Researcher: The nanobody covers a helical surface near the start of a Clostridium YopX protein domain-containing protein, along with a neighbouring strand and loops.

The target is: MISFKTMWEDVSGLITREEIDDIEIIEKYKDGFVVRHSEGNCFVNKNDFIDVWCNILYFKEMPKNQIFNGPRESFKYVYAVMKNLPYIKDNAEVIRLVE

The starting binder, our first reference, is: EVQLVESGGGLVQAGGSLRLFCAASGFTDNDHHMAWLRQAPGKRREWVADINVFGYTGYADSVKDRFTISRDNAKNTVSLQMNSLKPEDTAIYFCARMDVEFDSGELTLENGYDYWGQGTQVTVSS

The predicted pose of the binder on its target:
Amino acid sequence: MISFKTMWEDVSGLITREEIDDIEIIEKYKDGFVVRHSEGNCFVNKNDFIDVWCNILYFKEMPKNQIFNGPRESFKYVYAVMKNLPYIKDNAEVIRLVE
Amino acid sequence: EVQLVESGGGLVQAGGSLRLFCAASGFTDNDHHMAWLRQAPGKRREWVADINVFGYTGYADSVKDRFTISRDNAKNTVSLQMNSLKPEDTAIYFCARMDVEFDSGELTLENGYDYWGQGTQVTVSS
Repeated sequence: MISFKTMWEDVSGLITREEIDDIEIIEKYKDGFVVRHSEGNCFVNKNDFIDVWCNILYFKEMPKNQIFNGPRESFKYVYAVMKNLPYIKDNAEVIRLVE
Repeated sequence: EVQLVESGGGLVQAGGSLRLFCAASGFTDNDHHMAWLRQAPGKRREWVADINVFGYTGYADSVKDRFTISRDNAKNTVSLQMNSLKPEDTAIYFCARMDVEFDSGELTLENGYDYWGQGTQVTVSS
């Protein structure tokens, strides 16, 4: 079972290597990052990742409707990062763990 | 104290192979993302490959399909098999351990790793 600690380390690697194409990350921190947005920059942090990650671990997937139409604007940026992880499968309706 | 010691570097002709080893000592905890980075003369240090504790790997485009990173958690070792070597692969190769559980701060290629080895030289002649 992949731990949050391991996943967060993998995410940090993606961010330092600049392997995220869908969003513009303008500030990088060990506990989060800032995404440029025309209506105001957004800080995305570990807690945003914890919430999405716990959903995936519990249900084995997370619906994109909850990501894009959910309670937090940051979830779409979490998705933009997580879809680059080798153990995340991304399709039209959900993201889920590759088992 | 944590120490990382690289070995296996040397001189090799283009098309040849080398295997690098990284031995970790001083800590019993081996649940960290590990990486190989390299620095060619006159150039910035660049990421080459990484591996998490579960064996999931990543590779720079320039080495993909030629290099293979692996780890043995029981022996606290990480290795890098380098095949089809090119003169462009000439560099000092560093083993590094990631730890981003510290307090907030800017994340860079250099400061995302809390321990580094001293490096091992790889020289690929044409």

Modeller: Every structure and outcome here is computed, not measured. Numbering is sequential along each chain rather than by an antibody scheme.

Researcher: Binder Thr108, in CDR3, grazes target Thr16. What does Thr108 to Asn do?

Modeller: It is predicted to diminish binding sharply, leaving no reliable pose. So faint a contact does not explain the loss.

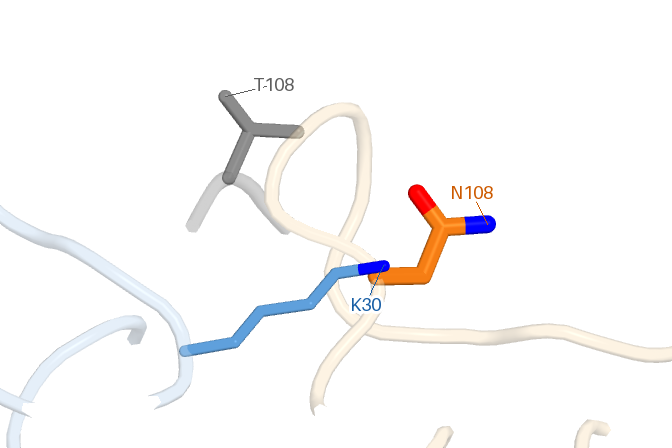
Thr108 to Asn is overlaid on the reference pose, with the old side chain gray, the new orange and target Lys30 blue. Here and below, any dashes link polar atoms that lie close in one sampled model; a bond that most other predictions lack is treated as absent in the text.

Researcher: Binder Tyr56, in CDR2, rests against target Ile2, Pro86 and Tyr87, while CDR3's Gly105 shares a backbone hydrogen bond with target Lys30. What about Tyr56 to Leu with Gly105 to Gln?

Modeller: That variant is a far poorer predicted binder, with no dependable placement. Losing either the ring's packing or glycine's flexibility could be responsible.

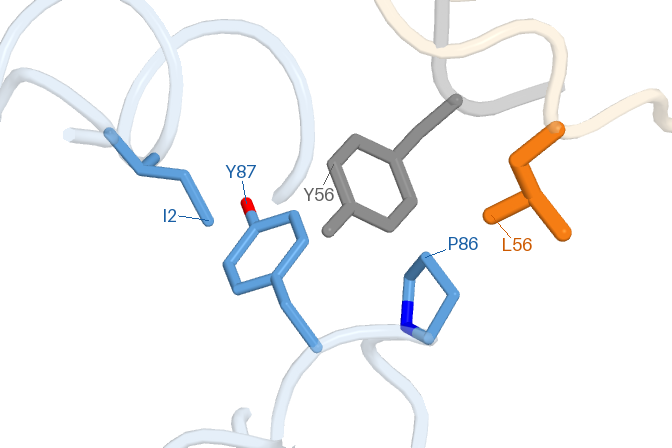
Tyr56 to Leu appears with target Ile2, Pro86 and Tyr87.

Researcher: And Gly58 to Tyr in CDR2 with Phe102 to Asn in CDR3? Neither original residue touches the target steadily.

Modeller: The pair is predicted to boost binding and becomes the reference. Tyr58 lies against target Asp10 and Pro86 and hydrogen-bonds to Asp10, while binder Val100 reaches target Lys30. Asn102 makes no lasting contact, so filling space at 58 is the likelier cause, though the edits are not separated.

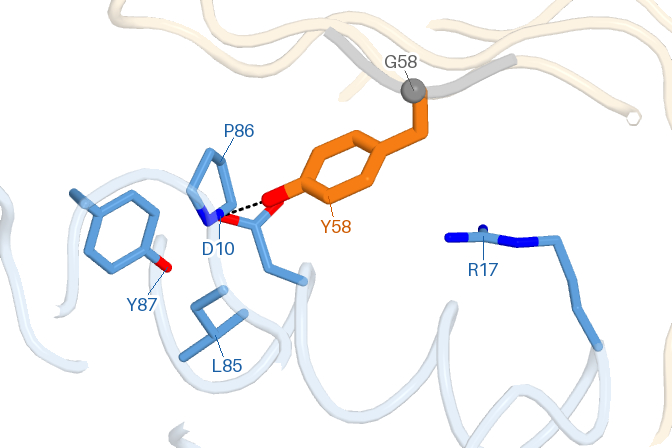
Gly58 to Tyr appears with target Asp10, Arg17 and Pro86.

Researcher: CDR1's His33 touches target Thr6 and hydrogen-bonds to Glu9 and Asp10. How does His33 to Phe fare?

Modeller: It is a poorer predicted binder. Phenylalanine still touches both acidic residues but loses the hydrogen bonds, probably a bad exchange on so polar a patch.

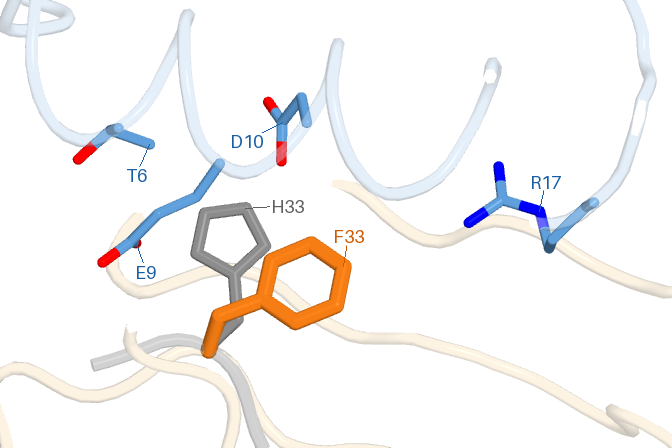
His33 to Phe appears with target Thr6, Glu9 and Asp10.

Researcher: What of Tyr58 to Asn with Val100 to Tyr? The tyrosine meets target Asp10 and Pro86, and the CDR3 valine meets target Glu9, Ser12 and Lys30.

Modeller: Predicted binding diminishes greatly, and the pose is uncertain. Lost packing at 58 or crowding at 100 might account for it.

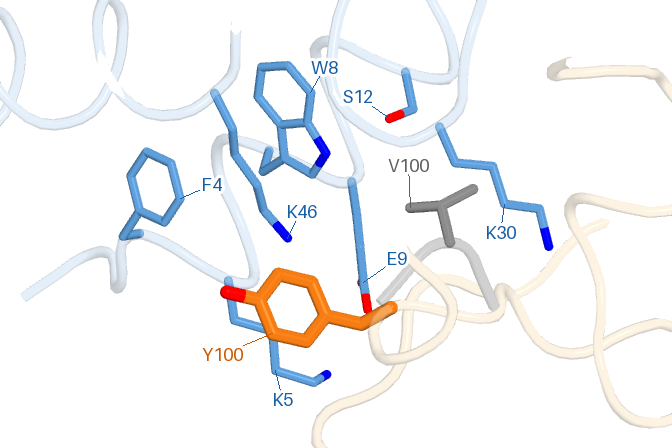
Val100 to Tyr appears with target Glu9, Ser12 and Lys30.

Researcher: Binder Gly105 and Leu107 pair their backbones with target Lys30 and Lys28, respectively, and the leucine also contacts target Ser12, Tyr29 and Lys30. What about Gly105 to Asp with Leu107 to Phe?

Modeller: This is a much poorer predicted binder, without a settled pose. Either larger side chain might disturb the backbone pairing.

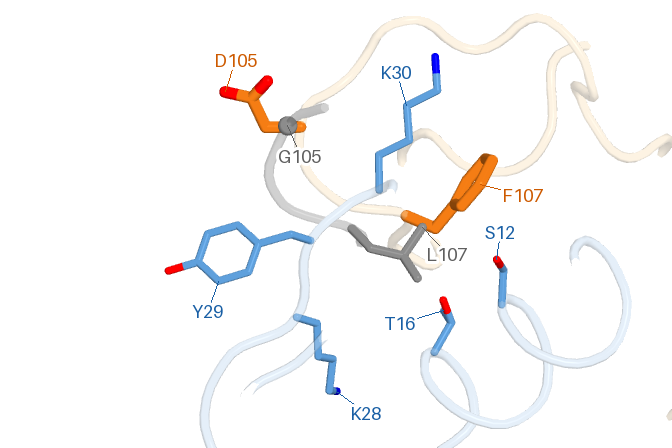
Leu107 to Phe and Gly105 to Asp appear with target Lys28, Tyr29 and Lys30.

Researcher: And Tyr58 to Asp, replacing the ring against target Asp10 and Pro86?

Modeller: It is predicted to diminish binding severely. No trustworthy pose emerges, but a short acid would plausibly lose packing and repel target Asp10.

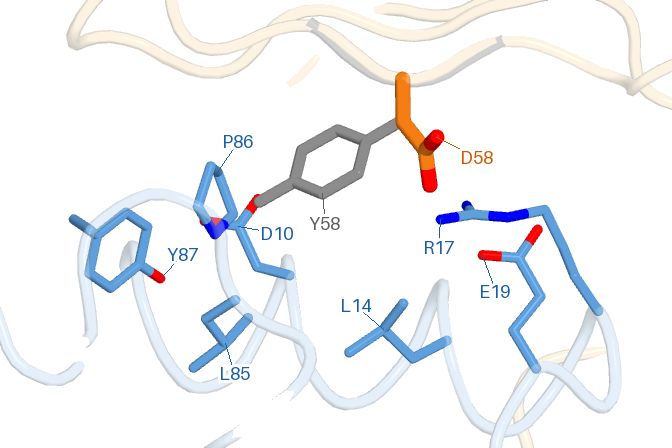
Tyr58 to Asp is overlaid on the reference pose near target Asp10 and Pro86.

Researcher: What does His33 to Trp do where histidine bonds to target Glu9 and Asp10?

Modeller: It gives a far poorer predicted binder that cannot be placed confidently. Tryptophan fares worse than phenylalanine, suggesting limited room.

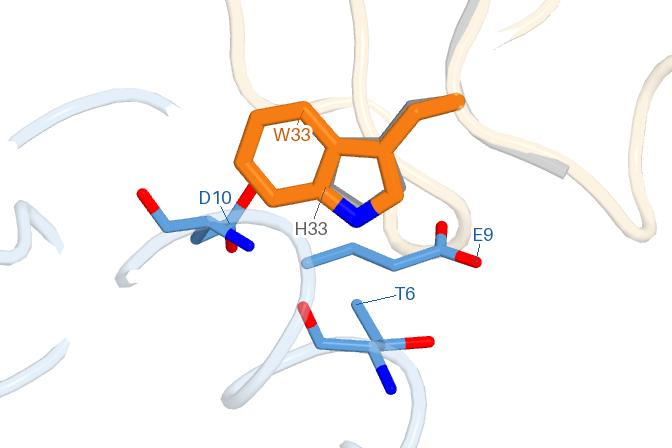
His33 to Trp is overlaid on the reference pose near target Thr6, Glu9 and Asp10.

Researcher: In CDR3, Thr108 brushes target Thr16 and Gly112 has no stable contact. What about Thr108 to Ser with Gly112 to Leu?

Modeller: Together they are predicted to boost binding, and both carry forward. Ser108 still brushes target Thr16, while Leu112 settles against target Ser12 and Thr16. Binder Tyr58 gains target Leu14, though binder Val100 and Glu101 lose target Lys30 and Lys5, respectively. Leucine's added cover of the helix may explain the gain, but serine could contribute.

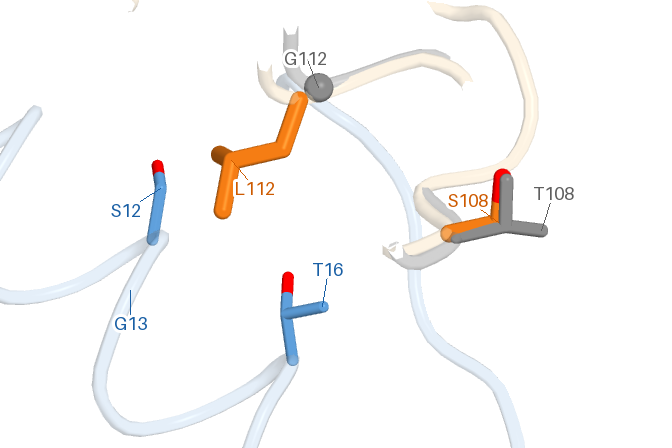
Gly112 to Leu and Thr108 to Ser appear with target Ser12, Gly13 and Thr16.

Researcher: Binder Tyr58 now touches target Asp10, Leu14 and Pro86. What does Tyr58 to Glu give?

Modeller: A much poorer predicted binder, with no clear pose. The longer acid probably shares aspartate's drawbacks.

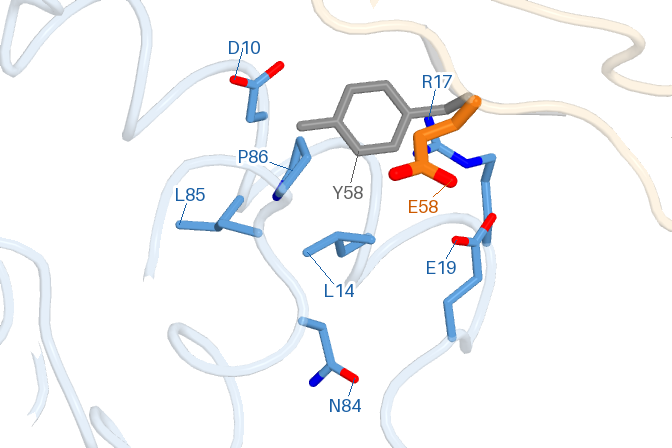
Tyr58 to Glu is overlaid on the reference pose near target Asp10, Leu14 and Pro86.

Researcher: And Tyr58 to Arg, bringing positive charge to those same neighbours?

Modeller: That too is predicted to diminish binding greatly, leaving the placement unresolved. Charge of either sign seems no substitute for the ring.

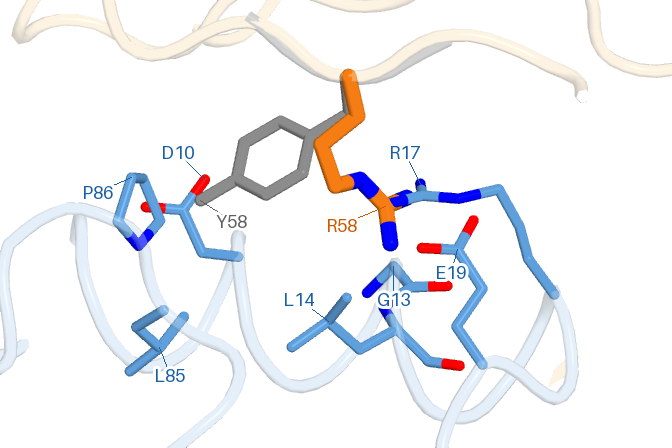
Tyr58 to Arg is overlaid on the reference pose near target Asp10, Arg17 and Glu19.

Researcher: Suppose Tyr58 to Asp, at that same patch, accompanies Leu109 to Val, where the CDR3 leucine leans on target Thr16?

Modeller: The variant is a far poorer predicted binder and lacks a reliable pose. Asp58 alone already behaves this way, so valine's effect is unclear.

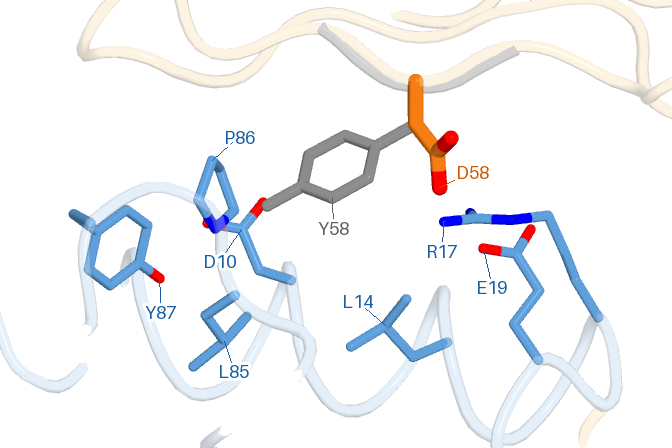
Tyr58 to Asp is overlaid on the reference pose near target Asp10, Leu14 and Pro86.

Researcher: What about His33 to Thr, replacing the ring that meets target Thr6, Glu9 and Asp10?

Modeller: This better predicted binder becomes the reference. Thr33 concentrates on target Glu9, with packing and hydrogen bonds, one involving backbone. Binder Val100 gains target Trp8, while binder Tyr58 loses target Leu14. A small polar residue probably satisfies the acid without crowding it.

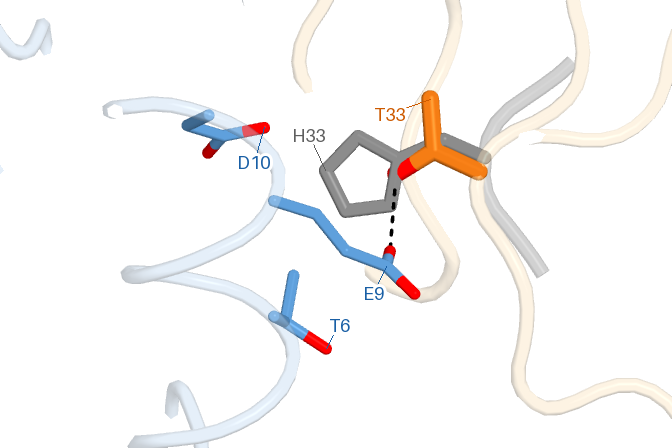
His33 to Thr appears with target Thr6, Glu9 and Asp10.

Researcher: Tyr58 to Phe removes the hydroxyl from a residue hydrogen-bonded to target Asp10. What follows?

Modeller: Predicted binding is about unchanged, and the reference keeps tyrosine. Phenylalanine loses the bond but still covers target Asp10 and Pro86, suggesting that the ring does most of the work.

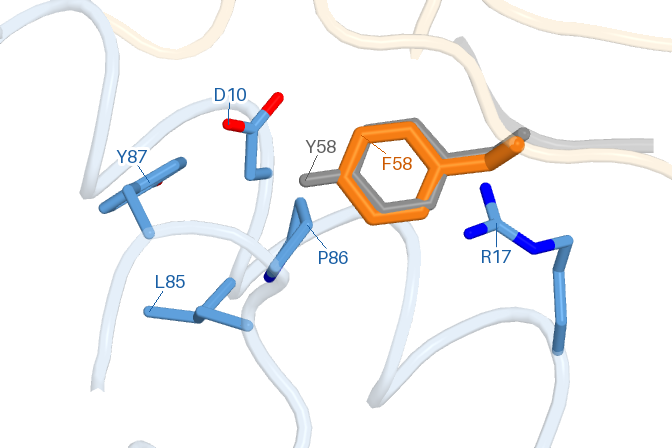
Tyr58 to Phe appears with target Asp10 and Pro86.

Researcher: And Tyr56 to Trp with Met98 to Trp? The tyrosine contacts target Ile2, Pro86 and Tyr87, and the CDR3 methionine contacts target Glu9.

Modeller: They are predicted to diminish binding. Trp56 trades target Ile2 for target Val98, and binder Trp98 adds target Ser12. However, binder Asp31 and Thr33 lose their backbone hydrogen bonds to target Lys5 and Glu9, and Thr33 loses its packing. The extra bulk may displace CDR1.

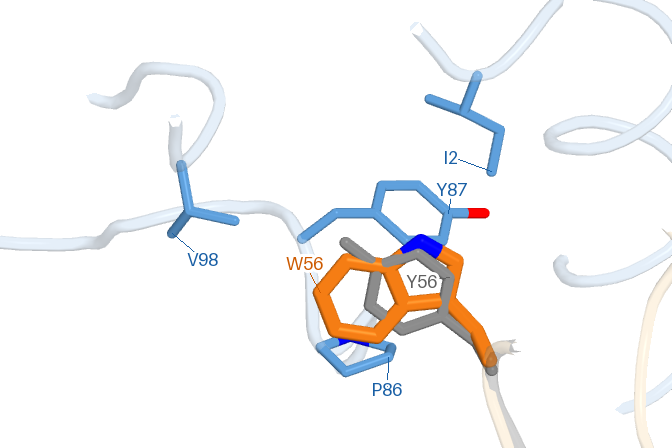
Tyr56 to Trp appears with target Ile2, Pro86, Tyr87 and Val98.

Researcher: In CDR3, Asp99 has a backbone hydrogen bond to target Lys30, and Leu107 spans target Ser12, Ile15, Thr16 and Lys28 through Lys30. What about Asp99 to Glu with Leu107 to Gln?

Modeller: Predicted binding stays roughly level, so neither is kept. Glu99 only skims target Lys30. Gln107 leaves the helix, and binder Val100 and Leu112 lose target Ser12. Yet glutamine retains the other contacts, including the backbone bond to target Lys28, and adds a hydrogen bond to target Lys30, which may compensate.

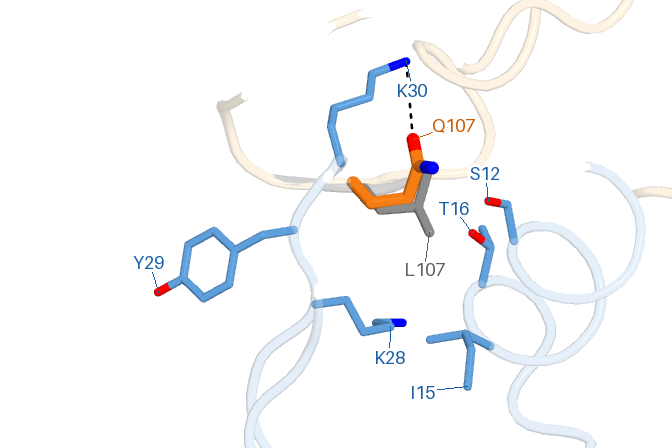
Leu107 to Gln appears with target Ser12, Thr16, Lys28 and Lys30.

Researcher: How does Tyr56 to Ala fare, given the ring's contacts with target Ile2, Pro86 and Tyr87?

Modeller: It is a poorer predicted binder. Alanine just reaches target Pro86 and appears too short to cover this largely nonpolar patch.

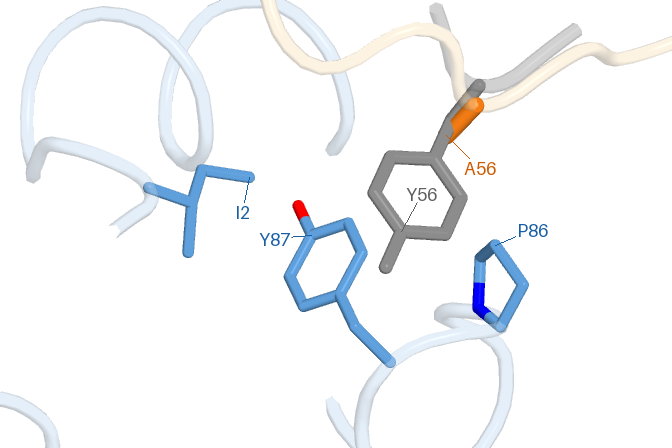
Tyr56 to Ala appears with target Ile2, Pro86 and Tyr87.

Researcher: In CDR2, Asn52 touches target Thr6 and hydrogen-bonds to Asp10, while Phe54 covers target Met1, Ile2, Ser3 and Thr6. What of Asn52 to His with Phe54 to Ser?

Modeller: The pair is predicted to diminish binding sharply. His52 keeps the bond to target Asp10 but loses Thr6, Ser54 merely grazes target Ile2 and Thr6, and binder Leu107 loses target Thr16. Lost aromatic cover is a plausible cause, though histidine may share the blame.

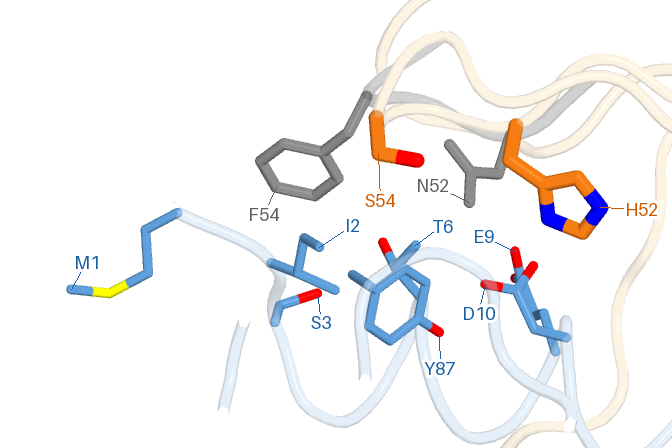
Asn52 to His and Phe54 to Ser appear with target Met1, Ile2, Thr6 and Asp10.

Researcher: And Phe54 to Ile, on that same stretch, with Tyr58 to Arg, where tyrosine meets target Asp10 and Pro86?

Modeller: That is a poorer predicted binder. Ile54 touches only target Ile2, which binder Tyr56 loses. Arg58 contacts target Leu14 and forms a salt bridge with target Glu19, but sits near the target's positive Arg17. Repulsion and reduced packing probably outweigh the bridge.

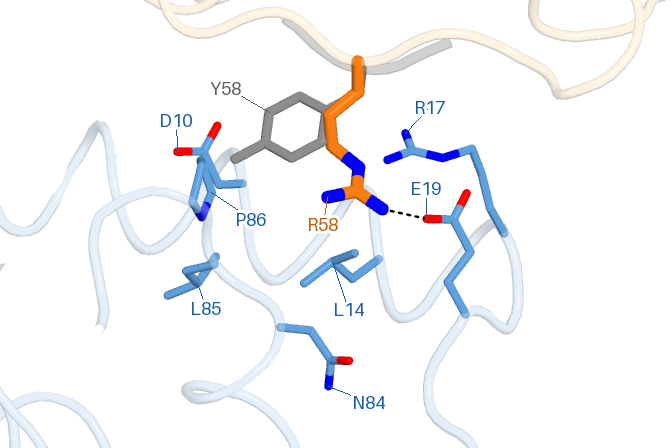
Tyr58 to Arg appears with target Leu14, Arg17 and Glu19.

Researcher: Which design is best overall?

Modeller: The one carrying His33 to Thr, Gly58 to Tyr, Phe102 to Asn, Thr108 to Ser and Gly112 to Leu. It is a far better predicted binder than the start, with a confidently modelled interface.

Its sequence is: EVQLVESGGGLVQAGGSLRLFCAASGFTDNDHTMAWLRQAPGKRREWVADINVFGYTYYADSVKDRFTISRDNAKNTVSLQMNSLKPEDTAIYFCARMDVENDSGELSLENLYDYWGQGTQVTVSS

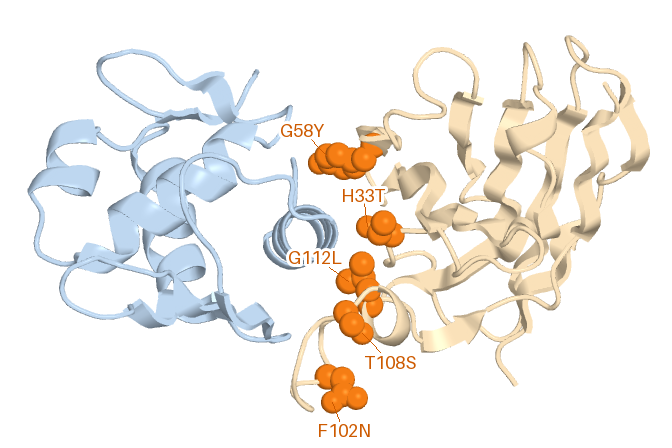
The final complex shows the target in pale blue, the binder in pale orange and side chains differing from the start as orange spheres.

Researcher: What does this target want from a binder?

Modeller: The predictions favor aromatic rings in CDR2: Phe54 over the target's first residues, Tyr56 against target Ile2, Pro86 and Tyr87, and tyrosine or phenylalanine at 58 against target Asp10 and Pro86. They favor small, polar threonine at 33, facing target Glu9. Binder Asn52 bonds to target Asp10, and binder Asp50 forms a salt bridge with target Arg17, though no variant isolates either.

In CDR3, they favor keeping the backbones of Gly105 and Leu107 paired with target Lys30 and Lys28, and probably leucine at 112 against the helix. They disfavor charge at binder position 58, large rings at 33 and alanine at 56. On the less certain evidence of paired edits, they also disfavor replacing binder Gly105, shrinking Phe54 or adding bulk at 98 and 100.